# Nanobody replacements against holo-[acyl-carrier-protein] synthase

Target, holo-[acyl-carrier-protein] synthase from Aquifex aeolicus: MIGVDIVKNERIKDALERFGDKFLDRIYTKRELEYCYAHCDFLPCLAARWAGKEAVLKAFYTEFKIFLRFKEIEILGNRGRPPTVVINREGVEEILKNYEVIVSLSHERDYSVAVAYIKKKS

Starting nanobody, numbered sequentially along the chain: QVQLQESGGGLVQPGGSLRLSCAASGFTFSDRYMYWVRQAPEKGLEWVSTINTDGSDTYYKDSVKGRFTVSRDNAKNTLYLQMNSLKPEDAAQYYCARNKYRYGNPKYRGQGTQVTVSS

Modelled complex:
């Protein structure tokens, strides 16, 4: 199953201004925030992870009819390598034994895009 | 008239300790994440540490983990950075900031306090 999402990077800035720092607590994990804090491109880093969480959420619902919350979807980046997806949700352990969730992220100055792919393990 | 004032910098030997303070006024301190950033000579601003609104979550640059501790006292509108096991590479002007994506603008950080580590 494939999910896709595109996010304007400025939308993250607008969310921070409108909802304050509570926005970060509701959406991102500690590890995601720590990674993005270390980069000078803080807002694009957050936007790429938002797009990744949306893409995974869409694909996971289509495949399994389970709505994940954004904070249950963790997008962990490695420089020069594809990001790792971790799903922190009770009751889906059997699904995660049998299926792999893969994400690819890309961004430009103004936009971030993510593709999620759910694949049955061999 | 947001004001951030850092203090507690100074000269220490390698392995020494310093405690930085940041006095805040002109905004609701307890509603804001707070940030420590630093600037060494010929370097850009470098993120050091972040603390959430009530201090329940703290975040650190890898090179300072286990040595630095960020904290806050919301009753006193004060942010702290306890720096232990100081190294020459920690020498910098240290700033507190109230915004991660705007701290390049002086409006969102204090004047800084100098930390010097000499051997």

All structures and binding outcomes here are computed, not measured.

## Design 1: T58I and Y103L

Q: What do aliphatic side chains at CDR2 position 58 and CDR3 position 103 do?

A: The pair is computed to be favorable and enters the working design. Ile58 loses threonine's backbone hydrogen bond to target Lys30, and position 103 has no lasting contact before or after. Binder Tyr35 gains a hydrogen bond to target Asp21 while binder Tyr33 loses one, so the contacts offer no clear explanation.

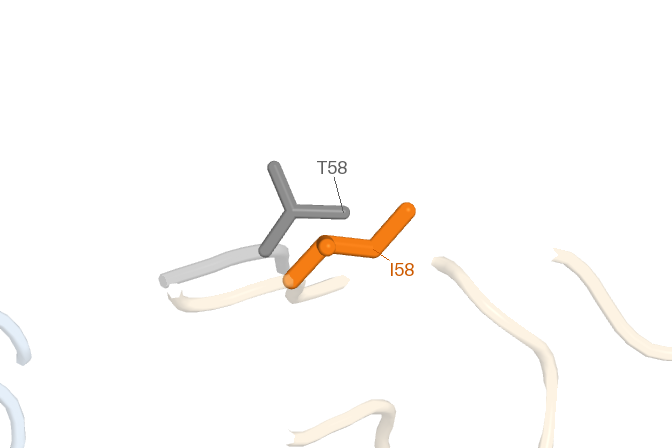
T58I is shown with the old side chain gray and the new orange; target residues, blue when drawn, are too distant to appear. Only one of the repeated predictions is pictured each time, with dashes for its possible hydrogen bonds; the text follows the consensus of the predictions, so the two can differ.

## Design 2: Y33K, Y59Q, K100F and R102H

Q: What happens when all three binding loops change together?

A: The result is computed to be strongly unfavorable and is discarded. No reliable binding arrangement emerges, possibly because binder Tyr33 and Tyr59 had supplied packing around target Asp25 and Leu33, respectively.

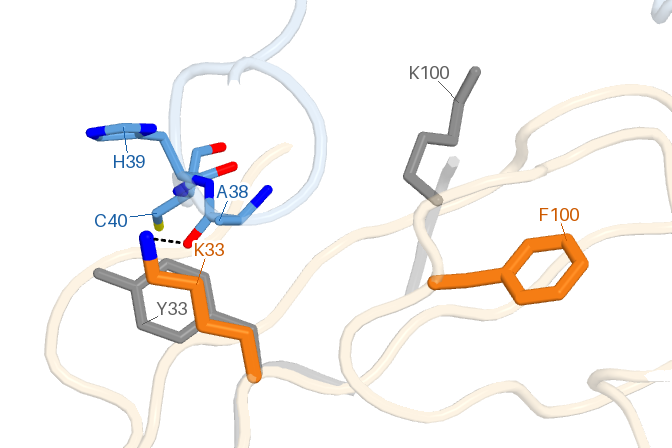
Y33K and K100F appear with target Ala38, His39 and Cys40, the old binder overlaid on the new pose.

## Design 3: Y35I, T50E, D57R and R102H

Q: How do new CDR2 charges fare alongside replacements in CDR1 and CDR3?

A: They are computed to be strongly unfavorable, so the working design stays. Binder Tyr35 and Thr50 had rested against target Tyr37, and binder Arg102 had paired with target Glu17. The new placement is too uncertain to reveal which change matters.

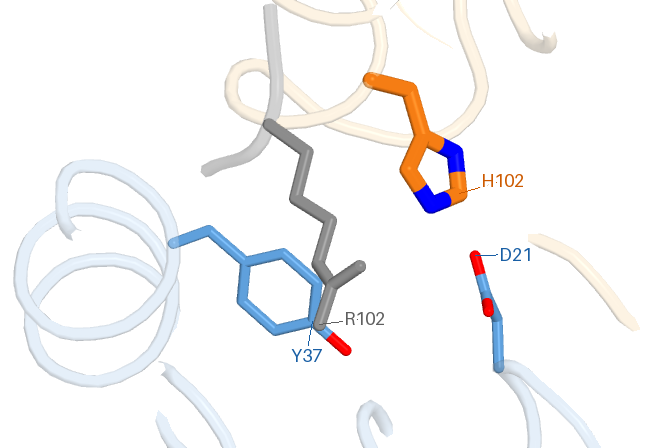
R102H appears with target Asp21 and Tyr37, the old binder overlaid on the new pose.

## Design 4: Y33D, Y35I, Y59W and K100Y

Q: What if CDR1 gives up two rings while positions 59 and 100 take larger side chains?

A: Computed to be strongly unfavorable, this set is dropped. The model cannot place the binder confidently. Binder Asp33 might be repelled by target Asp21 and Asp25, which its tyrosine predecessor touched.

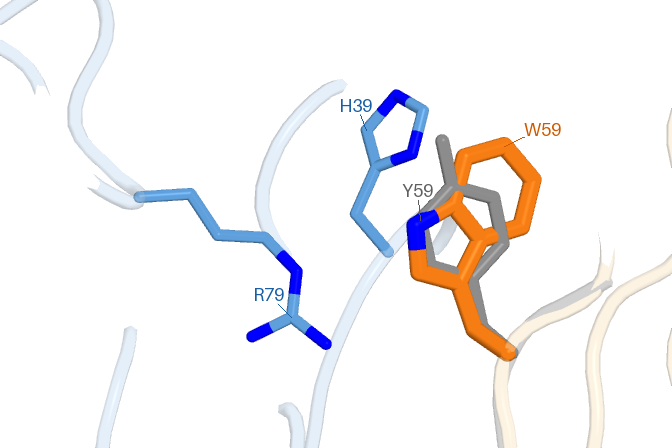
Y59W appears with target His39 and Arg79, the old binder overlaid on the new pose.

## Design 5: I58Y and R102N

Q: What follows from a ring at 58 and an uncharged amide at 102?

A: The effect is computed to be about neutral, and neither replacement is kept. Tyr58 restores the backbone hydrogen bond to target Lys30. Asn102 gives up both arginine's salt bridge with target Glu17 and its like-charge encounter with target Lys13, changes that may offset each other.

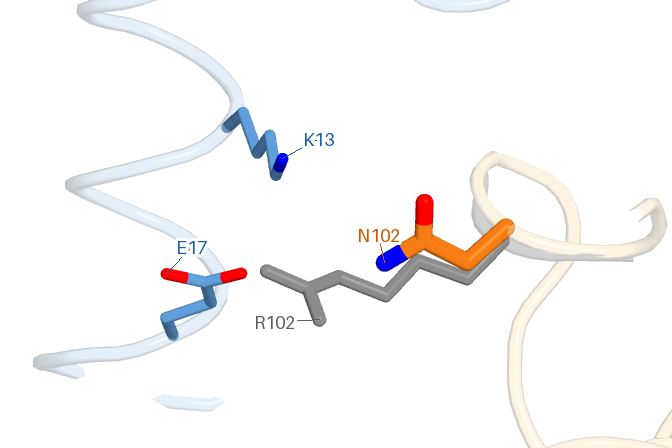
R102N is shown with target Lys13 and Glu17.

## Design 6: K100F

Q: How does phenylalanine compare with lysine at CDR3 position 100?

A: It is computed to be favorable and joins the working design. Lysine's hydrogen bond to the backbone of target Tyr37 disappears, but contact with target Tyr37 and Phe42 remains. A nonpolar ring probably suits this aromatic patch better than a flexible, charged chain.

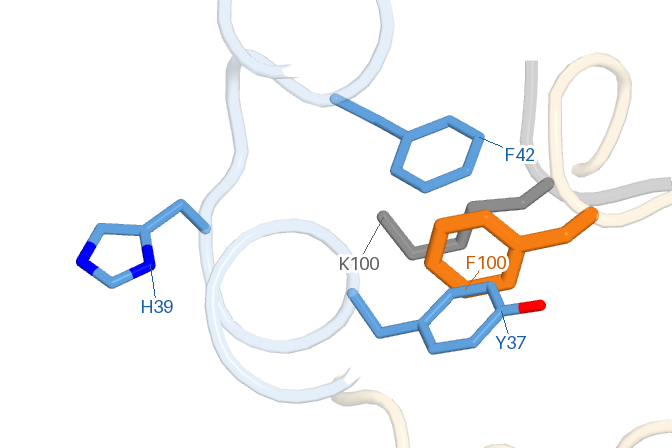
K100F is shown with target Tyr37, His39 and Phe42.

## Design 7: Y59W and Y101H

Q: What about a larger ring in CDR2 and a smaller one in CDR3?

A: Together they are computed to be unfavorable and are set aside. Trp59 trades a hydrogen bond with target Asp25 for one with the backbone of target Lys30, and reaches target Tyr37. His101 leaves target Lys13, meets target Leu43 and hydrogen-bonds to target Glu17. The cost may lie in CDR1, where Tyr33 loses packing and Tyr35 a hydrogen bond.

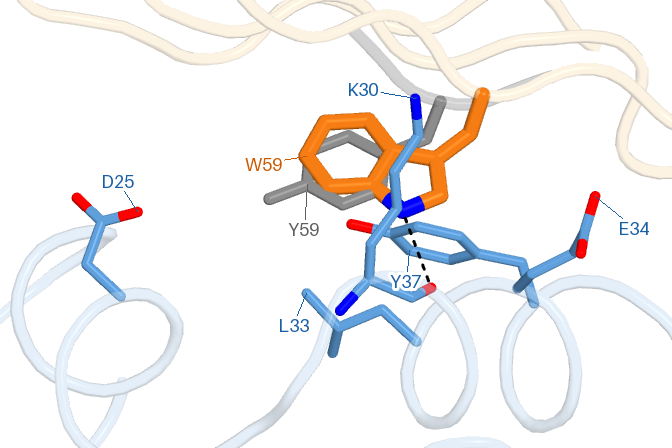
Y59W is shown with target Asp25, Lys30, Leu33, Glu34 and Tyr37.

## Design 8: Y59W and F100Y

Q: How does tryptophan at 59 combine with an added hydroxyl at 100?

A: This pairing is computed to be unfavorable, leaving the working design unchanged. Trp59 makes the same contacts as in design 7, but the binder shifts and Tyr100 loses phenylalanine's hold on target Tyr37 and Phe42, a plausible source of the penalty.

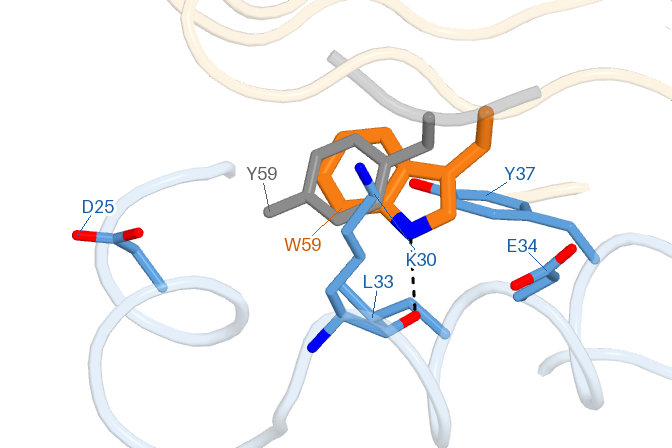
Y59W is drawn beside target Asp25, Lys30, Leu33, Glu34 and Tyr37.

## Design 9: Y33H and R102N

Q: What do smaller polar residues at 33 and 102 do?

A: They are computed to be strongly unfavorable and are not retained. His33 still hydrogen-bonds to target Asp25 but no longer packs against it or target Lys22. Asn102 loses the salt bridge to target Glu17. Since R102N belonged to a neutral pair earlier, suspicion falls on Y33H, though it is not tested alone.

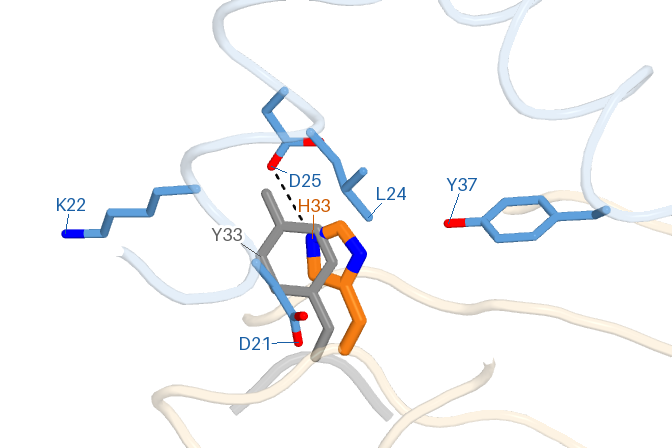
Y33H is shown with target Asp21, Lys22, Leu24, Asp25 and Tyr37.

## Design 10: Y59W, F100Y, Y101H and R102E

Q: What if three ring replacements accompany a charge reversal at 102?

A: The combination is computed to be favorable and becomes the working design. Glu102 forms a salt bridge with target Lys13, though it lies near the like-charged target Glu17, reversing arginine's situation. Tyr100 keeps the contacts with target Tyr37 and Phe42, and His101 rests against target Leu16 and Leu43. Trp59 again bonds to the backbone of target Lys30 and reaches target Tyr37.

Only Y101H and R102E separate this from design 8, so they jointly make the difference, perhaps by seating CDR3 differently.

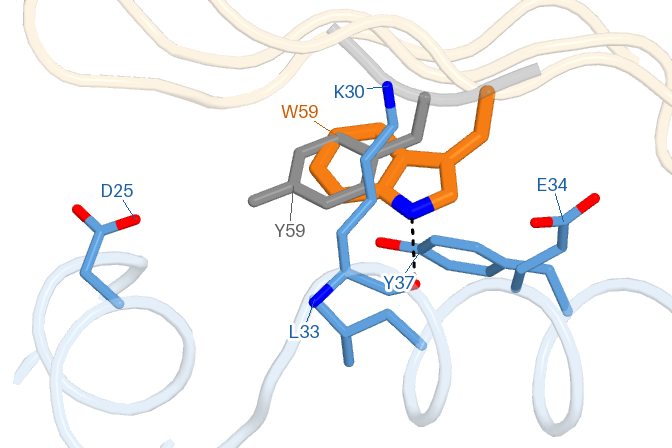
Y59W appears among target Asp25, Lys30, Leu33, Glu34 and Tyr37.

## Design 11: Y35L and W59D

Q: What happens when leucine and aspartate replace the rings at 35 and 59?

A: The change is computed to be strongly unfavorable and is rejected. Both rings had contacted target Tyr37, and no dependable pose remains. Aspartate would offer little surface to target Leu33 and could repel target Glu34.

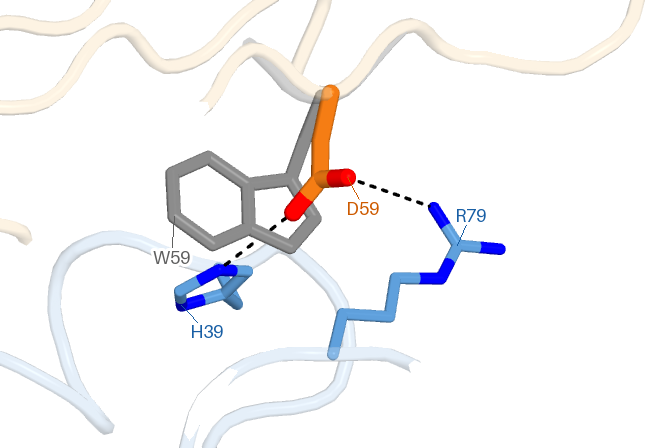
W59D appears with target His39 and Arg79, the old binder overlaid on the new pose.

## Design 12: R32N and Y33F

Q: How does removing a charge and a hydroxyl from CDR1 play out?

A: It is computed to be unfavorable, and the working design stands. Position 32 only grazes the target either way. Phe33 preserves tyrosine's packing but cannot make its hydrogen bond to target Asp25, which may explain the decline.

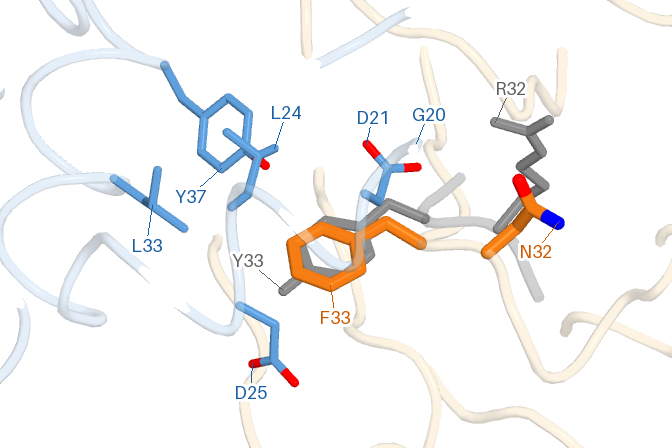
Y33F and R32N are shown with target Gly20, Asp21, Leu24, Asp25, Leu33 and Tyr37.

## Design 13: W59Y and H101F

Q: What comes of returning to tyrosine at 59 with phenylalanine at 101?

A: Computed to be strongly unfavorable, the pair is dropped. Tyr59 loses the hydrogen bond to the backbone of target Lys30, while Phe101 adds contact with the charged target residues Lys13 and Glu17. Target Tyr37 also loses its hydrogen bond with binder Tyr35 and its packing with binder Tyr100. These losses may add up.

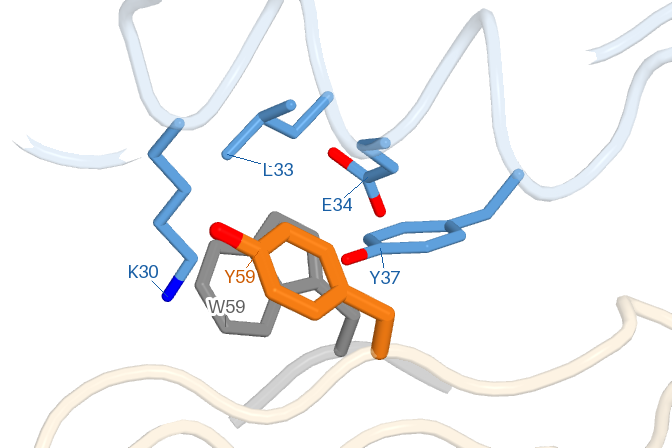
W59Y is shown with target Lys30, Leu33, Glu34 and Tyr37.

## Design 14: W59H

Q: How does histidine compare with tryptophan at 59?

A: This single replacement is computed to be strongly unfavorable, so Trp59 stays. The binder's placement becomes uncertain. Histidine can also donate a hydrogen bond, but is probably too small and polar to cover target Lys30, Leu33, Glu34 and Tyr37 as tryptophan does.

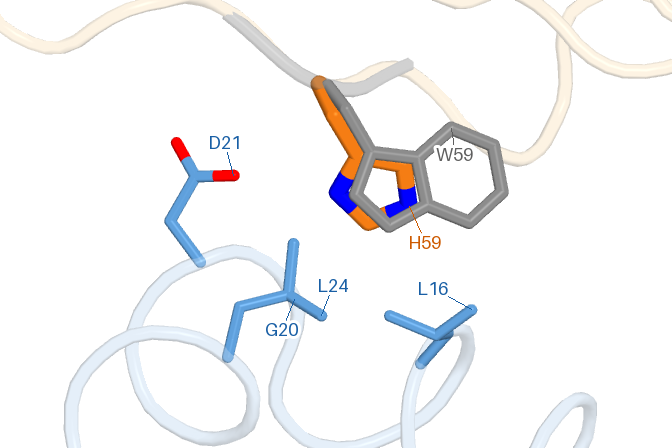
W59H appears with target Leu16, Gly20, Asp21 and Leu24, the old binder overlaid on the new pose.

## Design 15: I58T and L103I

Q: What results from restoring threonine at 58 and placing isoleucine at 103?

A: The pair is computed to be favorable and is kept. Thr58 regains the backbone hydrogen bond to target Lys30, while position 103 still has no lasting contact. That bond may help, but design 1 improved while losing it, so the cause remains unclear.

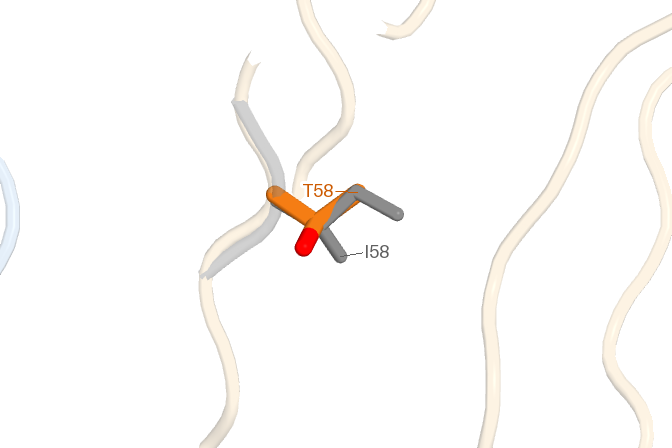
I58T is shown with no target residue near enough to draw.

## The resulting nanobody

Design 15 is the best overall, computed to be far more favorable than the start, with a confidently predicted interface. It carries Y59W, K100Y, Y101H, R102E and Y103I.

Final sequence: QVQLQESGGGLVQPGGSLRLSCAASGFTFSDRYMYWVRQAPEKGLEWVSTINTDGSDTWYKDSVKGRFTVSRDNAKNTLYLQMNSLKPEDAAQYYCARNYHEIGNPKYRGQGTQVTVSS

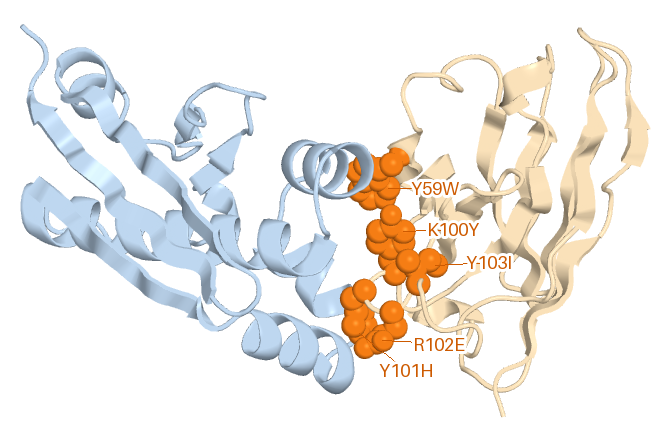
The whole complex shows the target in pale blue, the binder in pale orange and the changed side chains as orange spheres.

## What this target wants from a binder

The predictions favor aromatic coverage of the target's helices, especially around Tyr37, which meets binder Tyr35, Trp47, Thr50, Trp59 and Tyr100. Binder position 59 suits a large ring, with tryptophan favored in company with the final CDR3. Position 100 suits a ring against target Tyr37 and Phe42, and position 33 a tyrosine that both packs and hydrogen-bonds to target Asp25.

In CDR3, the favored combination sets His101 against target Leu16 and Leu43 and pairs acidic Glu102 with target Lys13. Binder Asp57 and Lys65 add salt bridges to target Lys30 and Glu34, respectively.

The predictions disfavor small polar residues at 59 and every tested combination that removes binder Tyr33 or Tyr35. They also argue for judging positions 59 and 100–102 together, since replacements that are unfavorable in pairs can be favorable in a larger set.